The target is PET54 from Saccharomyces cerevisiae.

Target sequence: MKASSKAIKLVLDHLKSTGRVLGSVESGNSATISEKTASVNKQQQLQEKKPSVLQYRSYNPYLVKEDFLSILPENLYKKRGQFTNELDFQLMKVRDPKYFQFKDQYYLFFNDYNSLTEYIKLTKHSRINKIRVKMTPLAQPLPTLLTKLQRYSKNLYNAFRSSEQYFEGLNEKVDVSGEFTTNQLRSILDSVEEIENKSVLVWNIPTKLRSHDILNYFWFYNIRSSFKIYWDDEMKRNLRFISFENSHDAYRFKRNYHGLLAKELLTLSEKGDAADYSLEMDDSKILIEHLSE

Starting minibinder: SDEVRYLLERARFILFYAQWLIRFAEYLADQGDYETAIELFNEALEILERALDLLDQARKKAEELGDPSLAEKIRDLMKEAREKLEEAEELIQRAEQMLKEK

The predicted pose of the binder on its target:
Amino acid sequence: MKASSKAIKLVLDHLKSTGRVLGSVESGNSATISEKTASVNKQQQLQEKKPSVLQYRSYNPYLVKEDFLSILPENLYKKRGQFTNELDFQLMKVRDPKYFQFKDQYYLFFNDYNSLTEYIKLTKHSRINKIRVKMTPLAQPLPTLLTKLQRYSKNLYNAFRSSEQYFEGLNEKVDVSGEFTTNQLRSILDSVEEIENKSVLVWNIPTKLRSHDILNYFWFYNIRSSFKIYWDDEMKRNLRFISFENSHDAYRFKRNYHGLLAKELLTLSEKGDAADYSLEMDDSKILIEHLSE
Amino acid sequence: SDEVRYLLERARFILFYAQWLIRFAEYLADQGDYETAIELFNEALEILERALDLLDQARKKAEELGDPSLAEKIRDLMKEAREKLEEAEELIQRAEQMLKEK
Repeated sequence: MKASSKAIKLVLDHLKSTGRVLGSVESGNSATISEKTASVNKQQQLQEKKPSVLQYRSYNPYLVKEDFLSILPENLYKKRGQFTNELDFQLMKVRDPKYFQFKDQYYLFFNDYNSLTEYIKLTKHSRINKIRVKMTPLAQPLPTLLTKLQRYSKNLYNAFRSSEQYFEGLNEKVDVSGEFTTNQLRSILDSVEEIENKSVLVWNIPTKLRSHDILNYFWFYNIRSSFKIYWDDEMKRNLRFISFENSHDAYRFKRNYHGLLAKELLTLSEKGDAADYSLEMDDSKILIEHLSE
Repeated sequence: SDEVRYLLERARFILFYAQWLIRFAEYLADQGDYETAIELFNEALEILERALDLLDQARKKAEELGDPSLAEKIRDLMKEAREKLEEAEELIQRAEQMLKEK
């Protein structure tokens, strides 16, 4: 059945990605005469700290690294999962730092700018899922990008550890001072990937189930933390972050519960009394996103 | 200012939920469950209309505060939400056609 899912995904990508790109890049220039020398140094610093990052905008949240490799000439890559060439990159799905929601874009992190330029050249006539590829170098300076990624990384790390650390950390300043290096960037990306592999976002777990109910019911999944990130009283919808001790349990959890009716989860919790049938039952489905996927 | 920010955050959040409903409905349609897919697409439509209402409230508040730049950004978001609503309507029509062919 994967062919049907692919076909529907192609139709959606075509309908949604009609060239409308959200998230206009913004650069702030404030010219003051008293900083003539400082202005020149800032321009040189910004040019020297240009990140080797491509931005790809897409509404499709299911793209993986292979989708971006498969549009390169075949002779540039070895088959069977090896990516040992000069065009190697890390793929990151760009997410909102508060709710970890996909922002309709991907970053491709290259080792150097020449590799980035060569990738653009080799793919400018390619298509992913029948949609013309448009890869755009990220205009943000490296310090701005590092600050943004560090905010995301810190919030994700705090959520992975506990709800208390997540909520206390939301308003803490993130200071990425000093030298901005590729090693810092790679370190952030690697720690983000490790946590994302062990984490899911879950819509519509019934609000009656508290965190300890979830831990007790799902004891065999080795859950590290579980808490509601957001809830809307009017819509009666909620989003929960769940992290696991290992990635296998995160994948298994999604496989087993994605699409389950929320009310079926209530019947699995101990009620003792069977008489509470008149509670407003939510016919919503549990929707699970694994952060790596 | 705080009210506008709150309305915008709610609208963005429920737009994310609508997107997930659409994705799951598409999965169900892919599996041949067009009836359930249509139900979820219709829920997504209701949510998209609610998001447009929140964005319109935010736009009016931005205009009352005398911030035309913010009001223009909100109009751009509303345009994007309307495009997504039109896409959901097309998906419903396609799912209904597939159901008839079944």

All structures and outcomes here are computed predictions about the binding interface, not measurements.

The first candidate has leucine in place of Ile14 and glutamine in place of Tyr27, both on binder helix 1, and its predicted grip is tighter than before. Ile14 only grazes the target's Asp232 and Met235, whereas leucine settles against Met235; Gln27 just reaches target His258. Better nonpolar packing may contribute, though the pose also shifts. This becomes the incumbent.

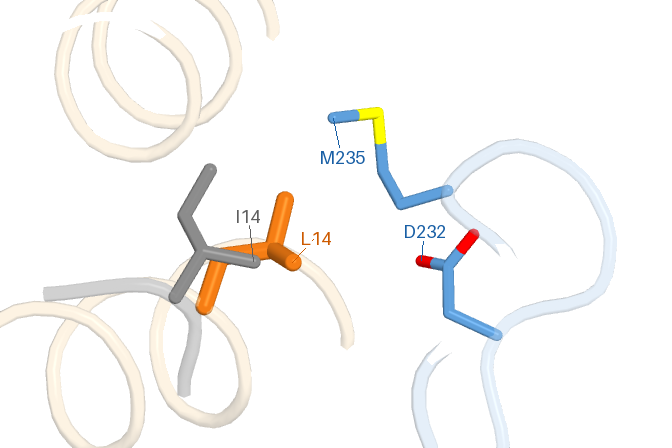
Leucine (orange) in place of Ile14 (gray), with target Asp232 and Met235 (blue). Here and below, any dashes link polar atoms that lie close in one sampled model; some don't hold up in repeat predictions, and the text doesn't count them.

With tyrosine in place of Arg10, glutamine of Phe16, leucine of Tyr17, tyrosine of Ile47 and lysine of Arg50, the modelled interface binds far worse. No reliable pose emerges. Plausible costs are Arg10's salt bridges to target Asp232 and Glu234, and Tyr17's hydrogen bonds to target Asn204 and Arg237.

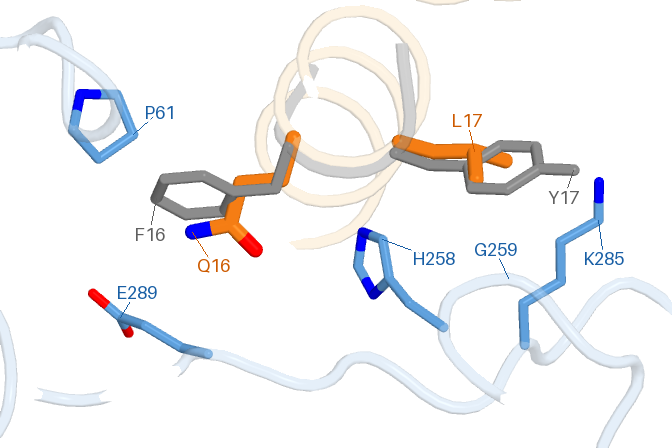
Leucine in place of Tyr17 and glutamine of Phe16, with target Pro61, His258 and Glu289.

A candidate with valine in place of Glu9, tyrosine of Phe16, histidine of Trp20, threonine of Phe24 and asparagine of Arg50 is expected to lose affinity. Tyr16, His20 and Thr24 all find hydrogen bonds, but the salt bridges from Glu9 and Arg50 to target Lys98 and Glu234 vanish. Losing those charges and two large rings may outweigh the gains.

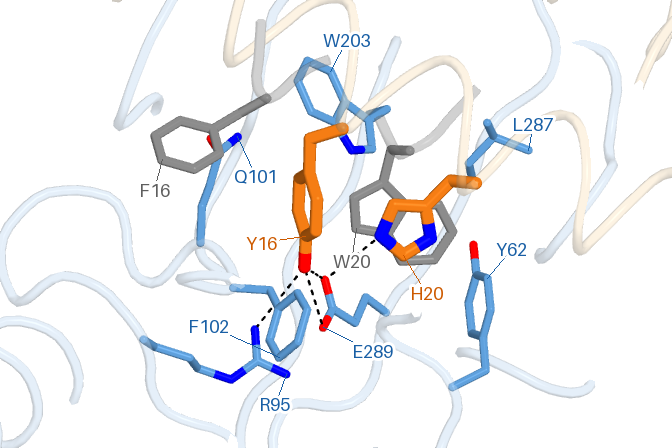
Tyrosine in place of Phe16 and histidine of Trp20, with target Tyr62, Arg95, Gln101 and Glu289.

The computed affinity with glutamate in place of Leu28 and lysine in place of Arg50 roughly equals the incumbent's, so neither is kept. Position 28 makes no lasting contact, while lysine on helix 2 preserves both the salt bridge to target Glu234 and the packing against Met235.

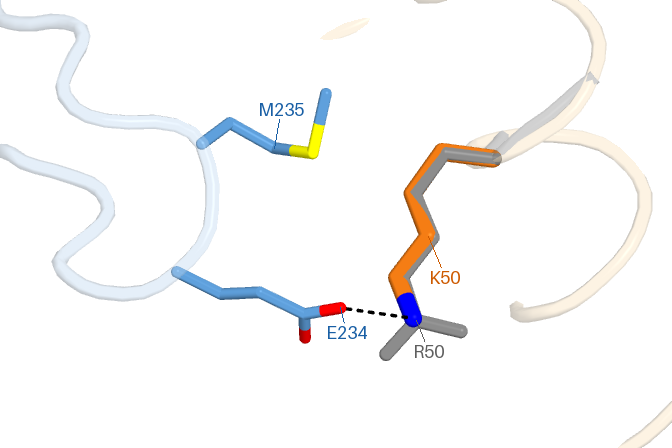
Lysine in place of Arg50, with target Glu234 and Met235.

Per the model, arginine in place of Tyr6, glutamate of Gln27, lysine of Arg50, phenylalanine of Glu87 and lysine of Met98 together enhance recognition. Glu27 gains a hydrogen bond to target Tyr62, and Phe87 on helix 3 finds the target's nonpolar Val11, Leu12 and Leu15. Positions 6 and 98 stay unengaged. Credit cannot be divided, and all five pass into the incumbent.

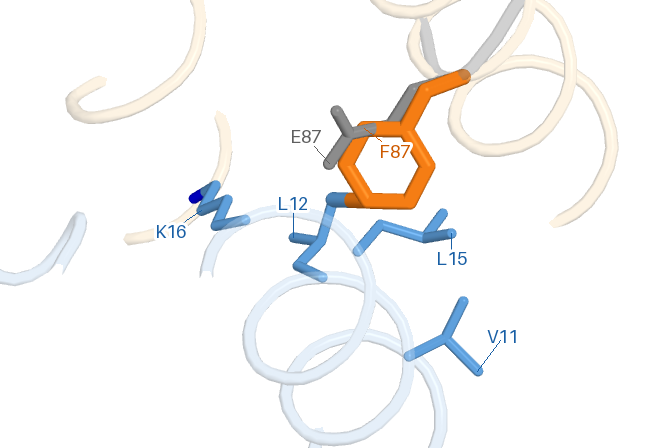
Phenylalanine in place of Glu87, with target Val11, Leu12 and Leu15.

With leucine in place of Phe87, glutamine of Glu90 and arginine of Leu91, the predicted grip is about as tight as before, and the incumbent stays. None of these helix 3 replacements holds onto the target, which suggests that the phenylalanine's packing is dispensable.

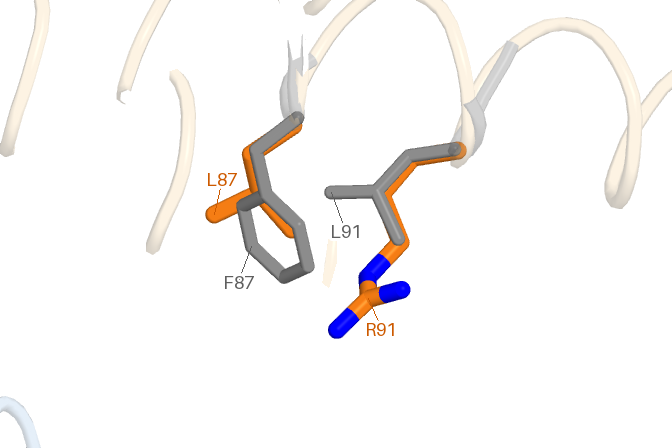
Leucine in place of Phe87 and arginine of Leu91.

With arginine in place of Glu39 and leucine in place of Phe87, the modelled interface probably binds worse. Neither new side chain engages the target. In the shifted pose, binder Phe13 loses some packing and binder Glu80 approaches the like-charged target Asp104, so any penalty may be indirect.

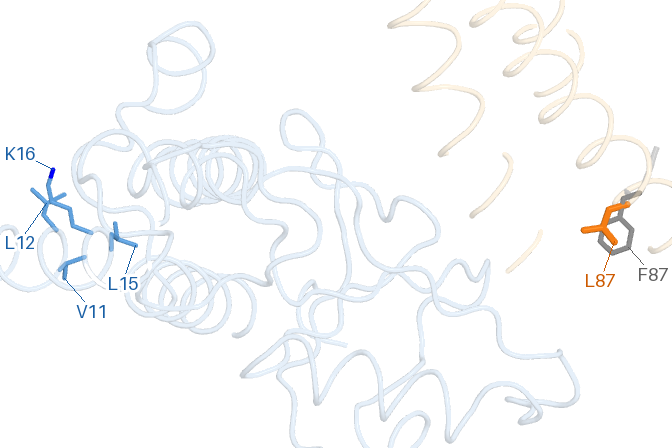
Leucine in place of Phe87, with target Val11, Leu12 and Leu15.

A candidate with glutamate in place of Thr36 and arginine in place of both Lys84 and Leu91 is expected to roughly keep the incumbent's affinity. Glu36 hydrogen-bonds to the backbone of target Ala3 and Arg84 pairs with target Asp104, but binder Trp20 loses its bond to target Gln101. These effects may cancel, and nothing is adopted.

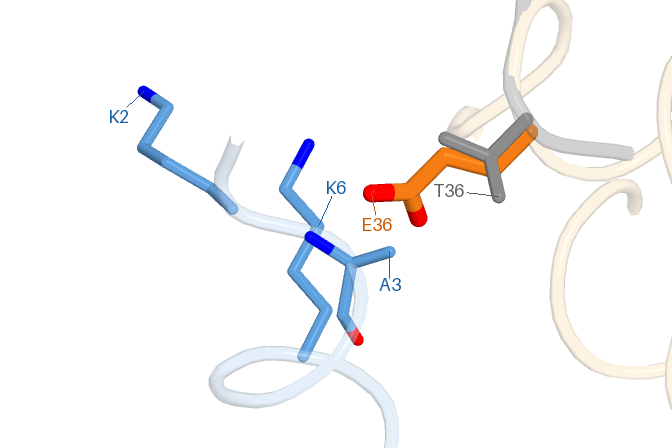
Glutamate in place of Thr36, with target Lys2, Ala3 and Lys6.

The computed affinity with glutamate in place of Leu77 about matches that of the incumbent, which stays. This helix 3 position gives up its packing against target Ser24, apparently a contact of little value, although others also rearrange.

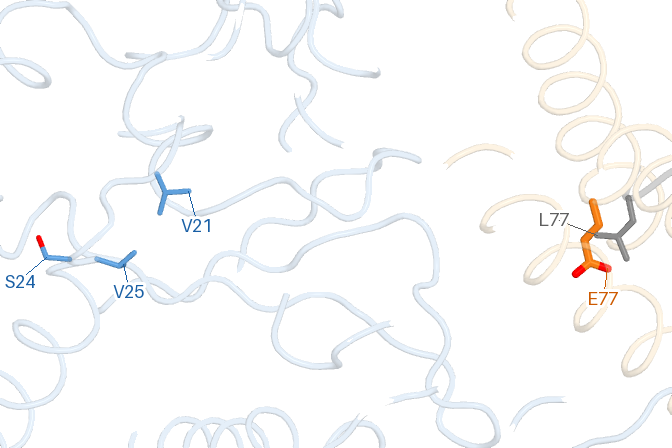
Glutamate in place of Leu77, with target Val21, Ser24 and Val25.

Tyrosine in place of Phe16, together with leucine in place of Phe87, enhances recognition in the model. Tyr16 lies against target Tyr99, Gln101 and Trp203 just as phenylalanine does, while Leu87 lets go of the target. The pose shifts, but these contacts do not explain the gain. Both substitutions enter the incumbent.

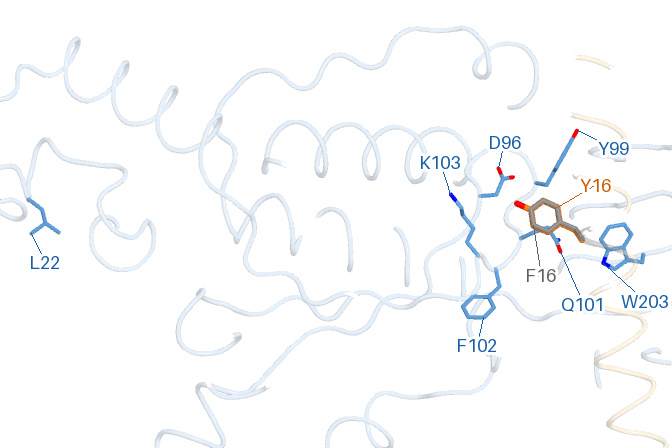
Tyrosine in place of Phe16, with target Tyr99, Gln101, Phe102 and Trp203.

With glutamate in place of Thr36 and arginine in place of Glu39, the predicted grip is essentially unchanged. Helix 2 gains salt bridges to target Lys285 and Asp283, perhaps offset because Arg39 also nears that lysine and binder Arg23 loses its bridge to target Asp104. The incumbent holds.

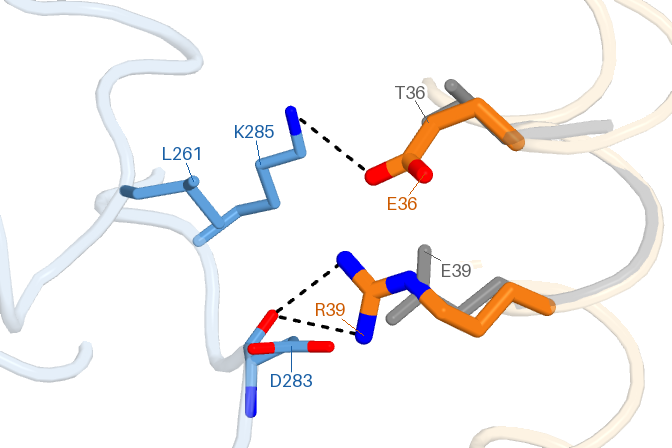
Glutamate in place of Thr36 and arginine of Glu39, with target Asp283 and Lys285.

With arginine in place of both Lys84 and Leu91, the modelled interface binds much the same. Position 84 trades a salt bridge with target Asp104 for contacts with target Leu15 and Tyr59, and Arg91 rests against target Val11. The exchange looks even and is not retained.

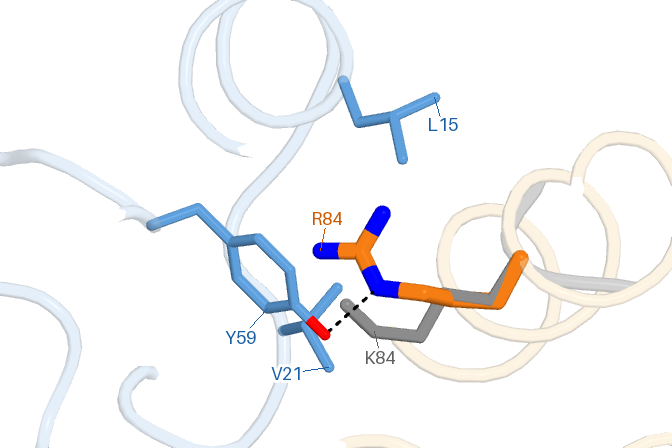
Arginine in place of Lys84, with target Leu15, Val21 and Tyr59.

Arginine in place of Leu91, on its own, is expected to leave affinity about where it is. Neither side chain has a stable target partner here, and the incumbent remains.

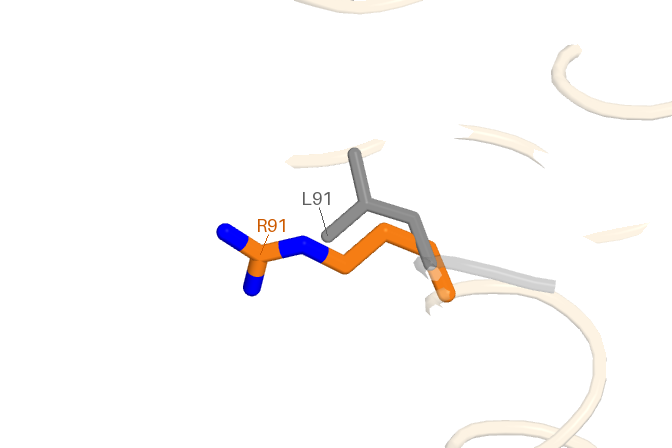
Arginine in place of Leu91.

The computed affinity with histidine in place of Arg12, glutamate of Leu77 and arginine of Leu91 slightly exceeds the incumbent's. His12 brushes target Gln101, the other two make no lasting contact, and binder Tyr17 gains packing against target Leu287. Since Glu77 and Arg91 each look neutral alone, histidine may be responsible, but it is not tested separately. All three are kept.

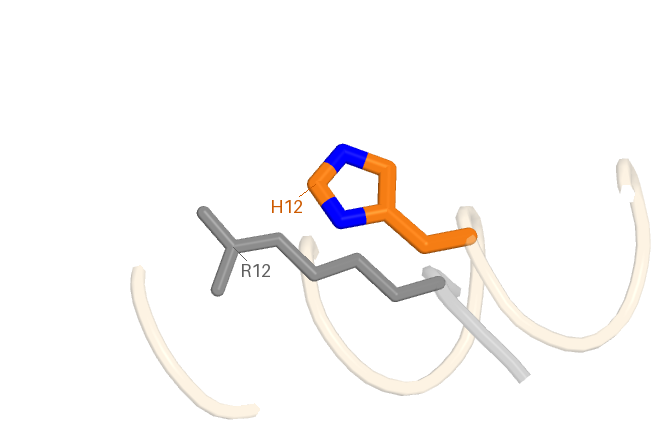
Histidine in place of Arg12.

Per the model, tyrosine in place of Phe13, histidine of Leu14 and valine of Tyr16 severely impair recognition. Position 13 loses target Trp203 and Leu239, perhaps because a hydroxyl suits that nonpolar surface poorly. Valine cannot make the hydrogen bonds that the incumbent's Tyr16 now forms with target Glu289 and the Phe102 backbone. His14 still meets target Met235, but binder Glu9 loses target Lys98 and Tyr99.

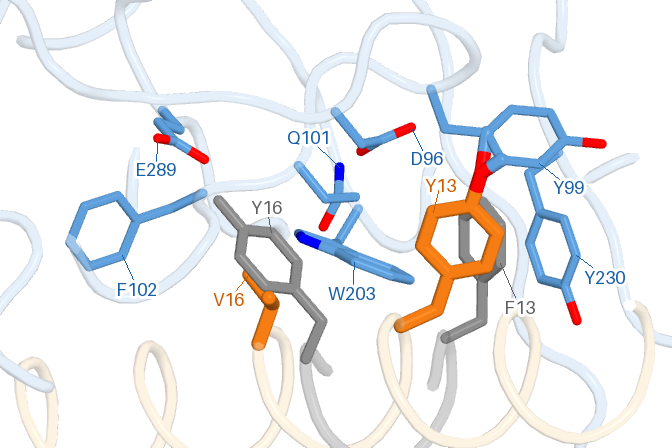
Tyrosine in place of Phe13 and valine of Tyr16, with target Tyr99, Phe102, Trp203 and Glu289.

The best design is therefore the incumbent carrying His12, Glu77 and Arg91, along with the earlier Arg6, Leu14, Tyr16, Glu27, Lys50, Leu87 and Lys98. It is predicted to bind far better than the start.

Final sequence: SDEVRRLLERAHFLLYYAQWLIRFAEELADQGDYETAIELFNEALEILEKALDLLDQARKKAEELGDPSLAEKIRDEMKEAREKLELAEERIQRAEQKLKEK

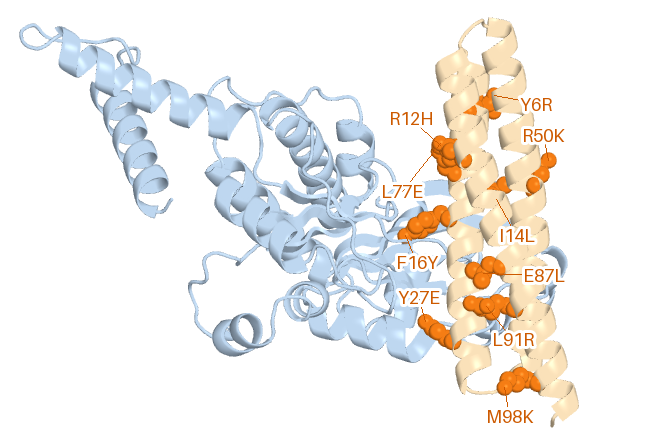
The final complex, with the target pale blue, the binder pale orange and substituted side chains as orange spheres.

The predictions favor an aromatic face on binder helix 1. Phe13 covers target Trp203, Tyr230 and Leu239, and Phe24 lies against target His258 and Leu287. Between them sit rings that also hydrogen-bond: Tyr16 and Trp20 to target Glu289, and Tyr17 to target Asn204 and Arg237. Nonpolar Leu14 adds packing against target Met235.

Around that face, they favor complementary charges: binder Glu9 for target Lys98, Arg10 for Asp232 and Glu234, Glu43 for Arg237, and lysine or arginine at binder position 50 for Glu234. Candidates that shrink the rings while disrupting these salt bridges fare worse, though always through several substitutions at once, so such combinations are best avoided. Extra salt bridges from binder positions 36, 39 and 84 bring no evident predicted gain.